A histidine sits in the middle of this site on a pentapeptide repeat protein, offering a ring that can both pack against a side chain and form hydrogen bonds. The loops around it mix exposed leucine and methionine with glutamines and charged residues.

The target sequence: MQQEYYQEQTFTKTSFPQNFRKVEFDSCVFNTCILNQMDLSDCRFIDCTFTNCDLSLVNVSRCSFQDVQFSQCKMMGISFSACSTFGLAFSFAHCQLQHSSFTKLKLKGLSFKACLLQEVDFSEADLSSSTFDECNMERAVFRQTNLEKADFRTSYNYSLDPEQNRLKKAKFSMLGIAGLLAKYDIIISK

The starting binder, a helical minibinder of 89 residues: RTLARVEREEARREYTKVKLEVLRELYNDPDNNYLYYLLLEHDRLHAQGLGEDDPEFRRVKAEAEALYKEFEAELRRRTDEELERRGLR

Predicted complex (target, then binder):
């Protein structure tokens, strides 16, 4: 089966075929592309950037993401748990990631900046040394998650159980620390 | 691996599968277009450097948050209904 390959291409305001599978993109830029609900399975993205794209509900089964940056993207309902773990490295800035999943992935040092992370599932992921900078984490799920050295100081609305997650040297602000006590149903006054 | 643990894992996978099917329906429902407009407008105002000091930013953010809460409630409701219809709950 022949694999398509793109190198150093910029795709601006481009609509793609409904299914766009088994394509390799090397050093490509996707600017304002409408890709929502597409099947991108088995694609490889190497040194790519996505800016202002709609990627909601895309199928990323067995996709490879190697040094990929997402900025200002709409990314609701993506199951990243199904992507390839080979060389996996990506980051997110100003992205809408609600209802996406990162379960069981090894994402040490992952960066989220100014992202909407409501209802994102991080269960059983390794997010050690990760940064959640200015993220809304309401109902984000942390179950058996490695969060050692993770930085939550500017994130808000999180609730996580310190007894079910690894938190050694994780950083929290006084404003947000009550999120570690949600299971106790206590009243905290200022 | 116990039978109870396997059954719980299958239940979670089925719940997630149904939830994503419903999310796709809600994403395509034009009644939610105003919510999507507000989310984009919020991003636009933020990109201009506006924040909580700006009245329009506060208005757009508050309205988007309220509509998103309704959206999530509807997603949960329809997901539960669909699971019941399929005999999975």
């Amino acid at each position: 089966m022949q694999q398509e390959y793109y190198q150093e291409q910029t795709f601006t305001k481009t609509s793609f075929p409904q299914n766009f599978r088994k394509v390799e993109f090397d050093s490509c830029v996707f600017n304002t592309c409408i890709l929502n609900q597409m099947d991108l399975s088995d694609c490889r993205f190497i040194d790519c950037t996505f800016t202002n794209c709609d990627l909601s509900l895309v199928n990323v089964s067995r996709c490879s993401f190697q040094d990929v940056q997402f900025s200002q993207c709409k990314m609701m309902g993506i199951s990243f748990s199904a992507c390839s773990t080979f060389g996996l490295a990506f980051s997110f800035a100003h992205c809408q990631l609600q209802h996406s999943s990162f379960t069981k992935l090894k994402l040490k040092g992952l960066s989220f900046k100014a992202c909407l992370l409501q209802e994102v599932d991080f269960s059983e992921a390794d997010l050690s040394s990760s940064t959640f900078d200015e993220c809304n984490m309401e109902r984000a799920v942390f179950r058996q998650t490695n969060l050692e050295k993770a930085d939550f100081r500017t994130s808000y609305n999180y609730s996580l159980d310190p007894e079910q997650n690894r938190l050694k040297k994780a950083k929290f602000s006084m404003l947000g620390i009550a999120g570690l006590l949600a299971k106790y149903d206590i009243i905290i006054s200022k | 691996r116990t039978l109870a643990r396997v059954e719980r894992e299958e239940a979670r996978r089925e719940y997630t599968k149904v939830k994503l099917e419903v999310l796709r329906e809600l994403y395509n429902d034009p009644d939610n277009n105003y919510l999507y407009y507000l989310l984009l407008e919020h991003d636009r105002l933020h990109a201009q450097g506006l924040g909580e000091d700006d009245p329009e930013f506060r208005r757009v953010k508050a309205e988007a948050e309220a509509l998103y809460k309704e959206f999530e409630a509807e997603l949960r409701r329809r997901t539960d209904e669909e699971l019941e219809r399929r005999g999975l709950r």

Nothing here is measured in an experiment: structures and binding effects alike are computed predictions. That histidine is the target's His99, and the binder's first and third helices meet over it. Each round makes a swap in the running best, which is initially the starting design.

What happens with L23Y, which puts a tyrosine in the binder's first helix? Predicted binding is far weaker. Leu23 rests against the target's Leu57 and His99, whereas the tyrosine variant cannot be placed reliably on the target. A larger, rigid ring probably does not fit the space the leucine fills.

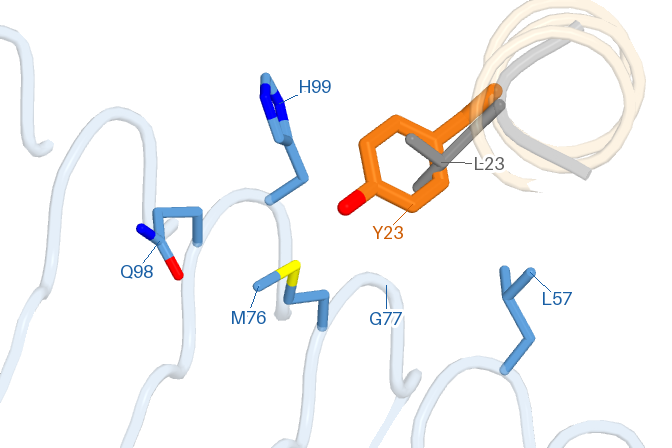
L23Y, with the old side chain in gray, the new one in orange, and target residues including Leu57, Met76 and His99 in blue. Throughout, dashed lines are the polar contacts of just the one model drawn; a bond that most other predictions lack is treated as absent in the text.

How does tyrosine fare one position along, in R24Y? The modelled interaction gets much weaker. The binder's Arg24 hydrogen-bonds to the target's Gln37 and lies against both that residue and Leu57. With tyrosine, no dependable binding arrangement emerges, perhaps because a stiff ring cannot copy arginine's flexible stem and polar tip.

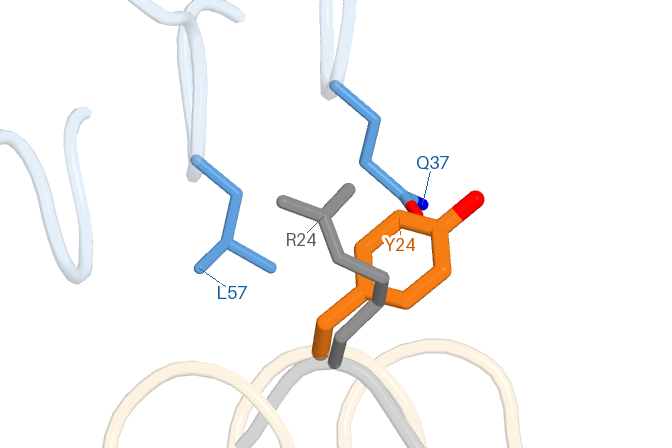
R24Y, laid onto the earlier design's pose beside the target's Gln37 and Leu57.

And a short, acidic side chain there, R24D? Again predicted binding is far weaker, and the binder's position is uncertain. Aspartate is probably too short to reach the target's Gln37 and cover Leu57 as arginine does. Since neutral tyrosine also fares badly, charge reversal need not be the cause.

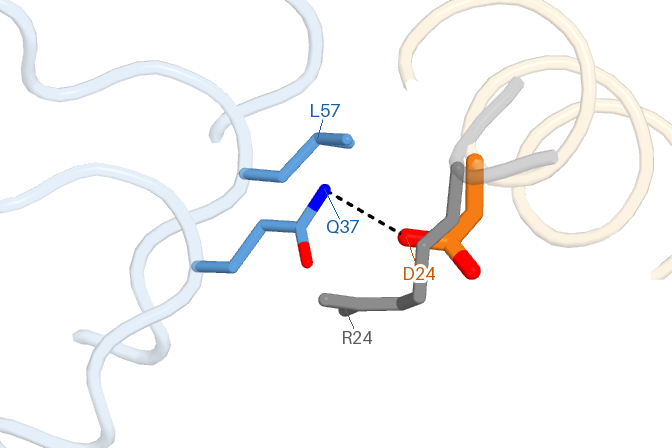
R24D with the target's Gln37 and Leu57.

What does N28Y do, farther along the first helix? It makes the modelled interaction much weaker. The binder's Asn28 also hydrogen-bonds to the target's Gln37, and the variant yields no trustworthy complex. The likely trouble is that a bulky ring cannot put its polar group where the compact amide sits.

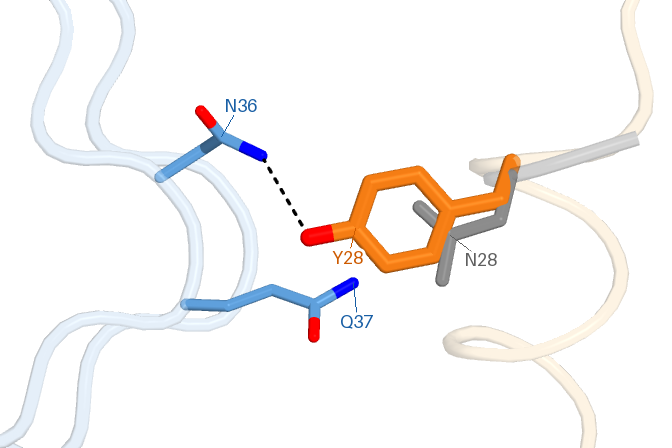
N28Y next to the target's Asn36 and Gln37.

Does reversing a charge early in that helix, with R12D, matter? Predicted binding stays about the same, and the swap is not kept. The binder's Arg12 lies near the target's Arg143, positive beside positive, while aspartate only grazes it. A similar pairing of binder Arg76 with target Arg139 also disappears. Relieving repulsion might be expected to help, but no salt bridge forms in its place.

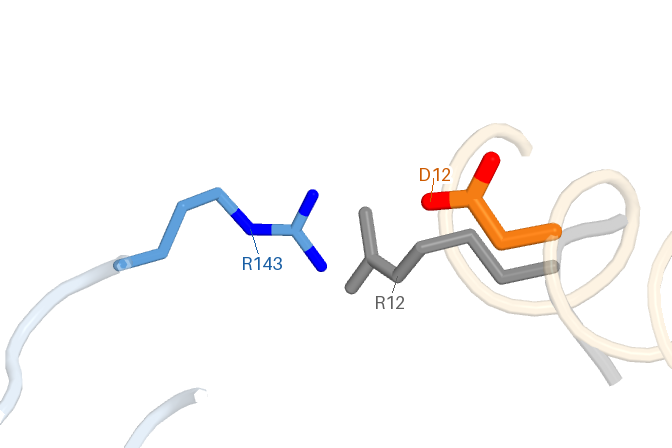
R12D near the target's Arg143.

What if leucine gives way to its isomer, in L23I? The modelled interaction gets weaker, though less severely than with tyrosine. Leucine's fit against the target's Leu57 and His99 is replaced by an uncertain placement. Isoleucine has the same volume but branches nearer the backbone, so the two swaps together suggest that this position is sensitive to shape.

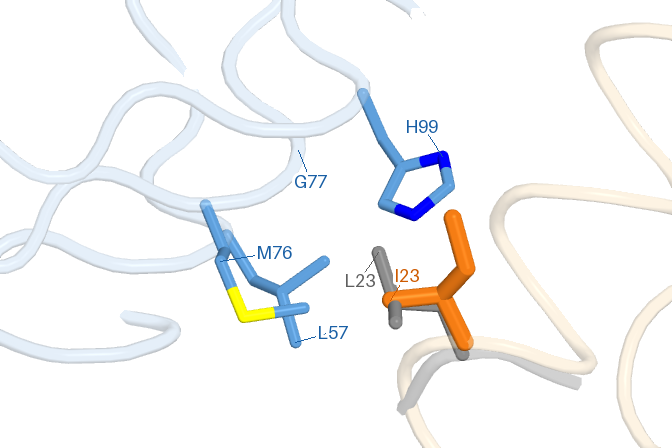
L23I among the target's Leu57, Met76, Gly77 and His99.

How does the first helix take an arginine, in L20R? Predicted binding is weaker. The binder's Leu20 lies over the target's Gly77, where the lack of a side chain allows a close approach. The variant has no reliable docked structure, but a long, charged group is plausibly hard to accommodate against such a flat patch.

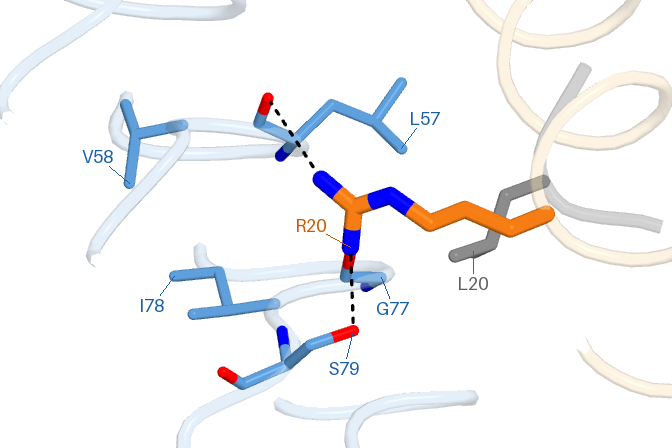
L20R with target residues including Leu57, Gly77 and Ser79.

What comes of proline at binder position 24, R24P? A far weaker modelled interaction, with no well-defined complex. Proline cannot supply arginine's hydrogen bond to the target's Gln37 or its reach toward Leu57, and it tends to disrupt helices. Three very different replacements have now fared alike, which points to the loss of arginine itself.

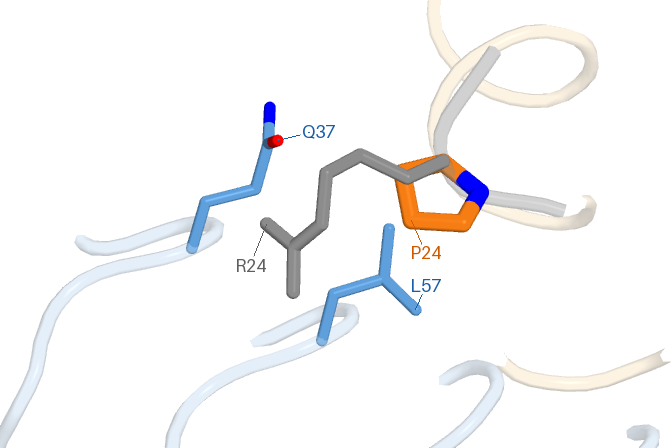
R24P beside the target's Gln37 and Leu57.

Moving to the second helix, what does lengthening an acid with D43E do? Predicted binding is essentially unchanged, so the starting design remains the running best. The binder's Asp43 has no consistent partner here, and glutamate merely brushes the target's His94, Ala114 and Leu116. Meanwhile binder Arg24 stops packing against target Gln37. The extra reach apparently adds little.

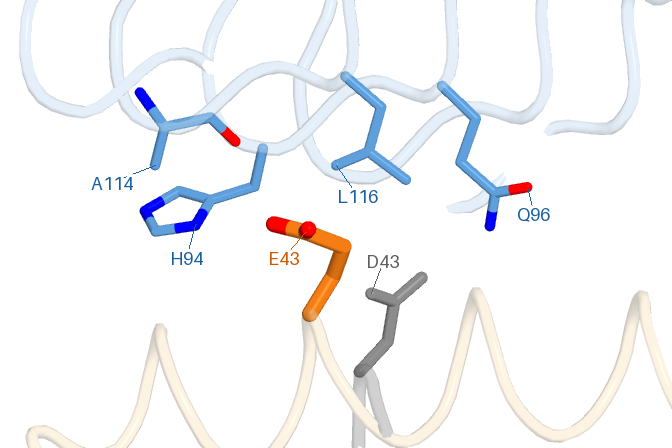
D43E with the target's His94, Gln96, Ala114 and Leu116.

What about trading a charge for an aromatic ring in the third helix, R76F? The modelled interaction gets stronger, and this variant becomes the running best. The binder's Arg76 forms a salt bridge with the target's Glu119 but also sits near its positive Arg139. Phenylalanine lies against Glu119 with no such repulsion, and binder Glu72 gains a hydrogen bond to target His99. A salt bridge beside a like charge may be worth less than neutral packing.

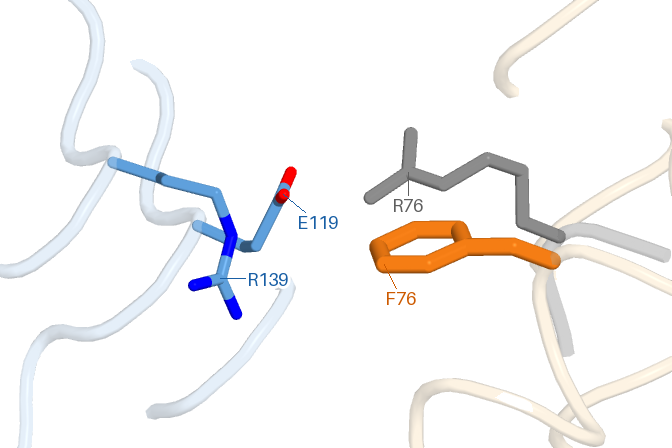
R76F beside the target's Glu119 and Arg139.

With Phe76 in the binder, how does D43M turn out? Predicted binding is stronger, and the swap is carried forward. In this running best, Asp43 touches and hydrogen-bonds to the target's His94. Methionine gives up the bond but keeps the packing, and the binder's His46 and Ala47 join it against that ring. Binder Lys19 also settles against target His99. A flexible, nonpolar side chain seems to seat the second helix better than an acid, although glutamate was tried only in the earlier design.

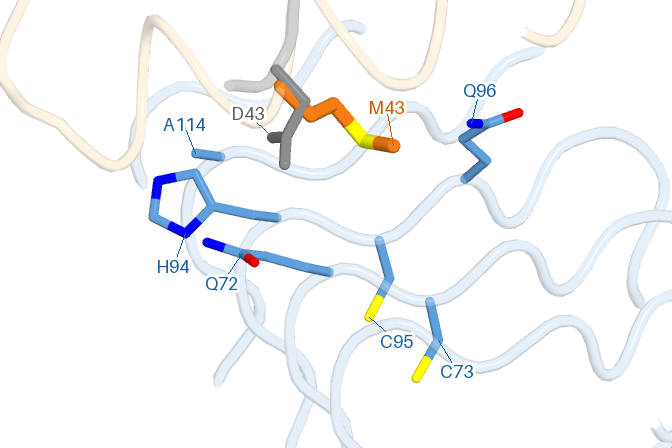
D43M with target residues including Gln72, His94 and Ala114.

Next door, what is the effect of R44Q? The modelled interaction hardly changes, and the running best stands. The binder's Arg44 has no lasting contact with the target, and glutamine only skims the target's Asn52 and Gln72, while binder Leu39 loses its packing against target Gln96. This position appears to lie at the margin of the interface.

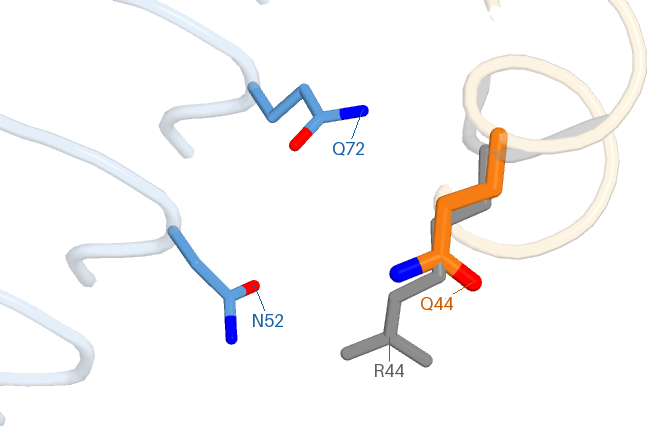
R44Q near the target's Asn52 and Gln72.

What does removing a hydroxyl from the first helix, with Y27F, do? Predicted binding is far weaker. In the running best, Tyr27 hydrogen-bonds to the target's Asp54, Ser56 and Lys74 and rests against its Asn36, Ser56 and Leu57. Phenylalanine retains only the packing with Ser56 and Leu57. Other contacts shift too: binder Met43 leaves target His94 for Asn52, binder His46 engages target Gln72, and the binder's Arg24 and Leu39 each lose some packing. The hydroxyl probably anchors the ring in a polar niche and helps align the whole binder.

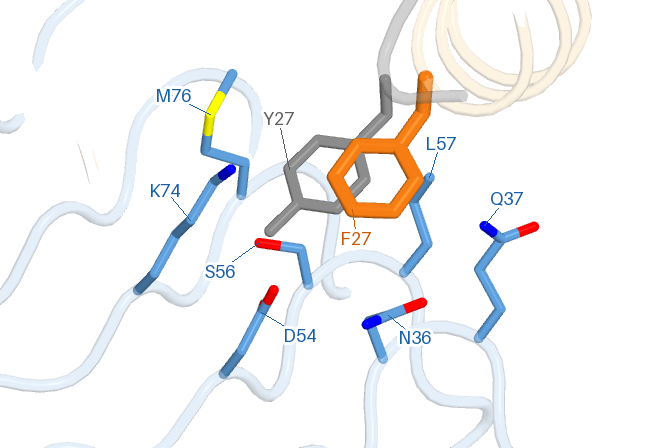
Y27F among target residues including Asp54, Ser56, Leu57 and Lys74.

And the same chemical change in the second helix, Y36F? Here the modelled interaction gets stronger, giving a new running best. The binder's Tyr36 makes only glancing contact with the target's Lys74 and Gln96, whereas phenylalanine packs against its Met76. The gain comes even though binder Arg24 loses its packing against target Gln37. A hydroxyl with no firm partner is presumably dispensable, and a plain ring suits methionine's nonpolar surface.

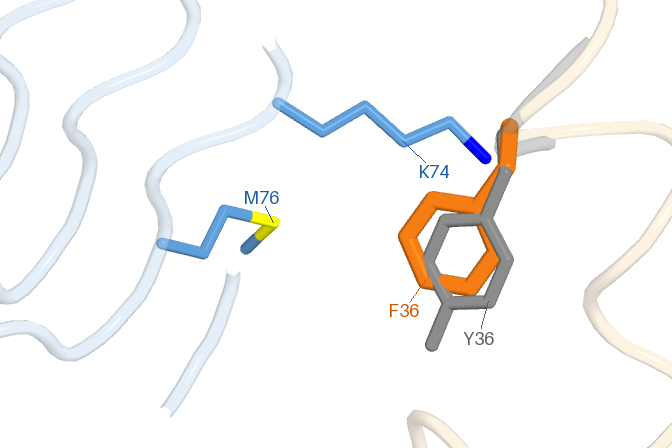
Y36F with the target's Lys74 and Met76.

One helical turn on, how does the smaller, polar residue of L40T fare? Predicted binding is stronger, and the swap joins the running best. The binder's Leu40 scarcely meets the target's Gln72 and Gln96, while threonine hydrogen-bonds to Gln96. Binder His46 also comes to rest against target Ala114. A small side chain with a hydroxyl likely matches this glutamine-lined patch better than a greasy one.

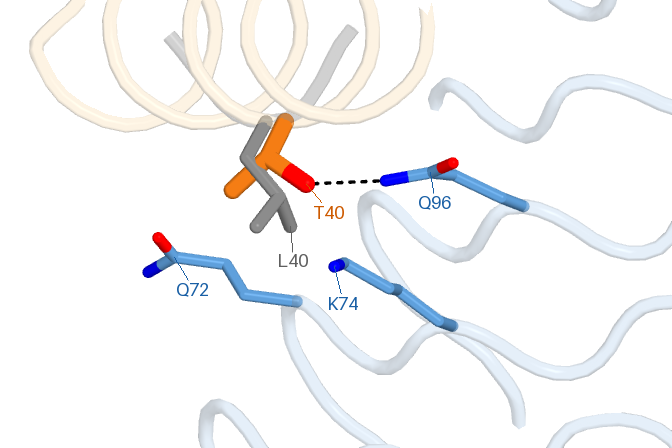
L40T beside the target's Gln72, Lys74 and Gln96.

What follows from R5E, a charge reversal near the start of the first helix? The modelled interaction stays much as it was, and the swap is left out. Neither arginine nor glutamate makes sustained contact with the target from this position. A salt bridge appears between binder Glu9 and target Lys104, but it brings no evident benefit.

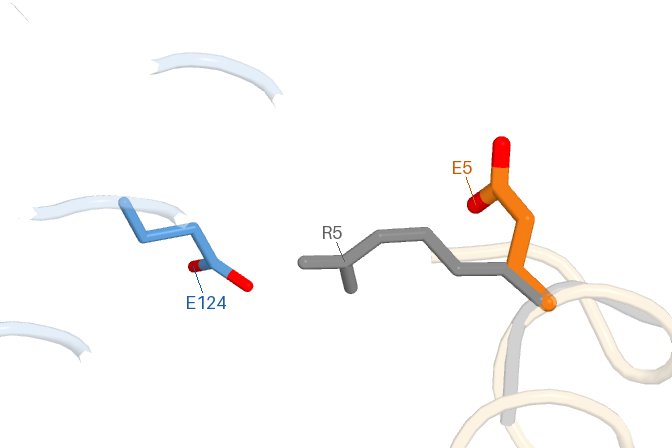
R5E with the target's Glu124.

The best design overall comes from the L40T round and carries Y36F, L40T, D43M and R76F. Its predicted binding is far stronger than that of the start, and its interface is modelled with confidence.

Its sequence: RTLARVEREEARREYTKVKLEVLRELYNDPDNNYLFYLLTEHMRLHAQGLGEDDPEFRRVKAEAEALYKEFEAELFRRTDEELERRGLR

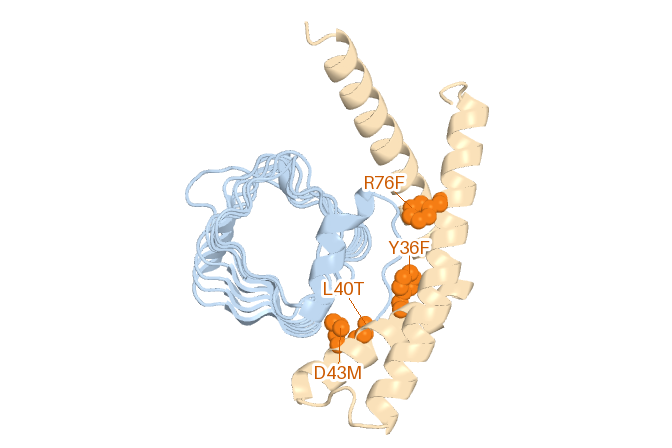
The whole final complex, with the target in pale blue, the binder in pale orange, and the side chains that differ from the start as orange spheres.

So what does this target want from a binder? On the first helix, the predictions favor leucines at positions 20 and 23, over the patch formed by the target's Leu57, Met76 and Gly77. They favor the binder's Arg24 and Asn28 for bonding to target Gln37, and Tyr27 with its hydroxyl directed at target Asp54 and Ser56. Every replacement tried at these positions weakens predicted binding, even the conservative ones.

On the second helix, they favor matching each side chain to its partner: a plain aromatic ring at 36 for the target's Met76, a small hydrogen-bonding residue at 40 for its Gln96, and a flexible nonpolar one at 43 for its His94 and Leu116. On the third, they favor a neutral ring at 76 against the target's His99 and Glu119. The binder's Lys19, Tyr68, Glu72 and Leu75 also surround His99, and its Phe71 covers target Met76, though no round tests them.

The predictions argue against added bulk at binder positions 23 and 28, altered branching at 23, arginine at 20 or 76, and the loss of either Arg24 or the hydroxyl of Tyr27. Changing charges at the edge of the interface, at binder positions 5, 12 and 44, makes little difference to the modelled interaction.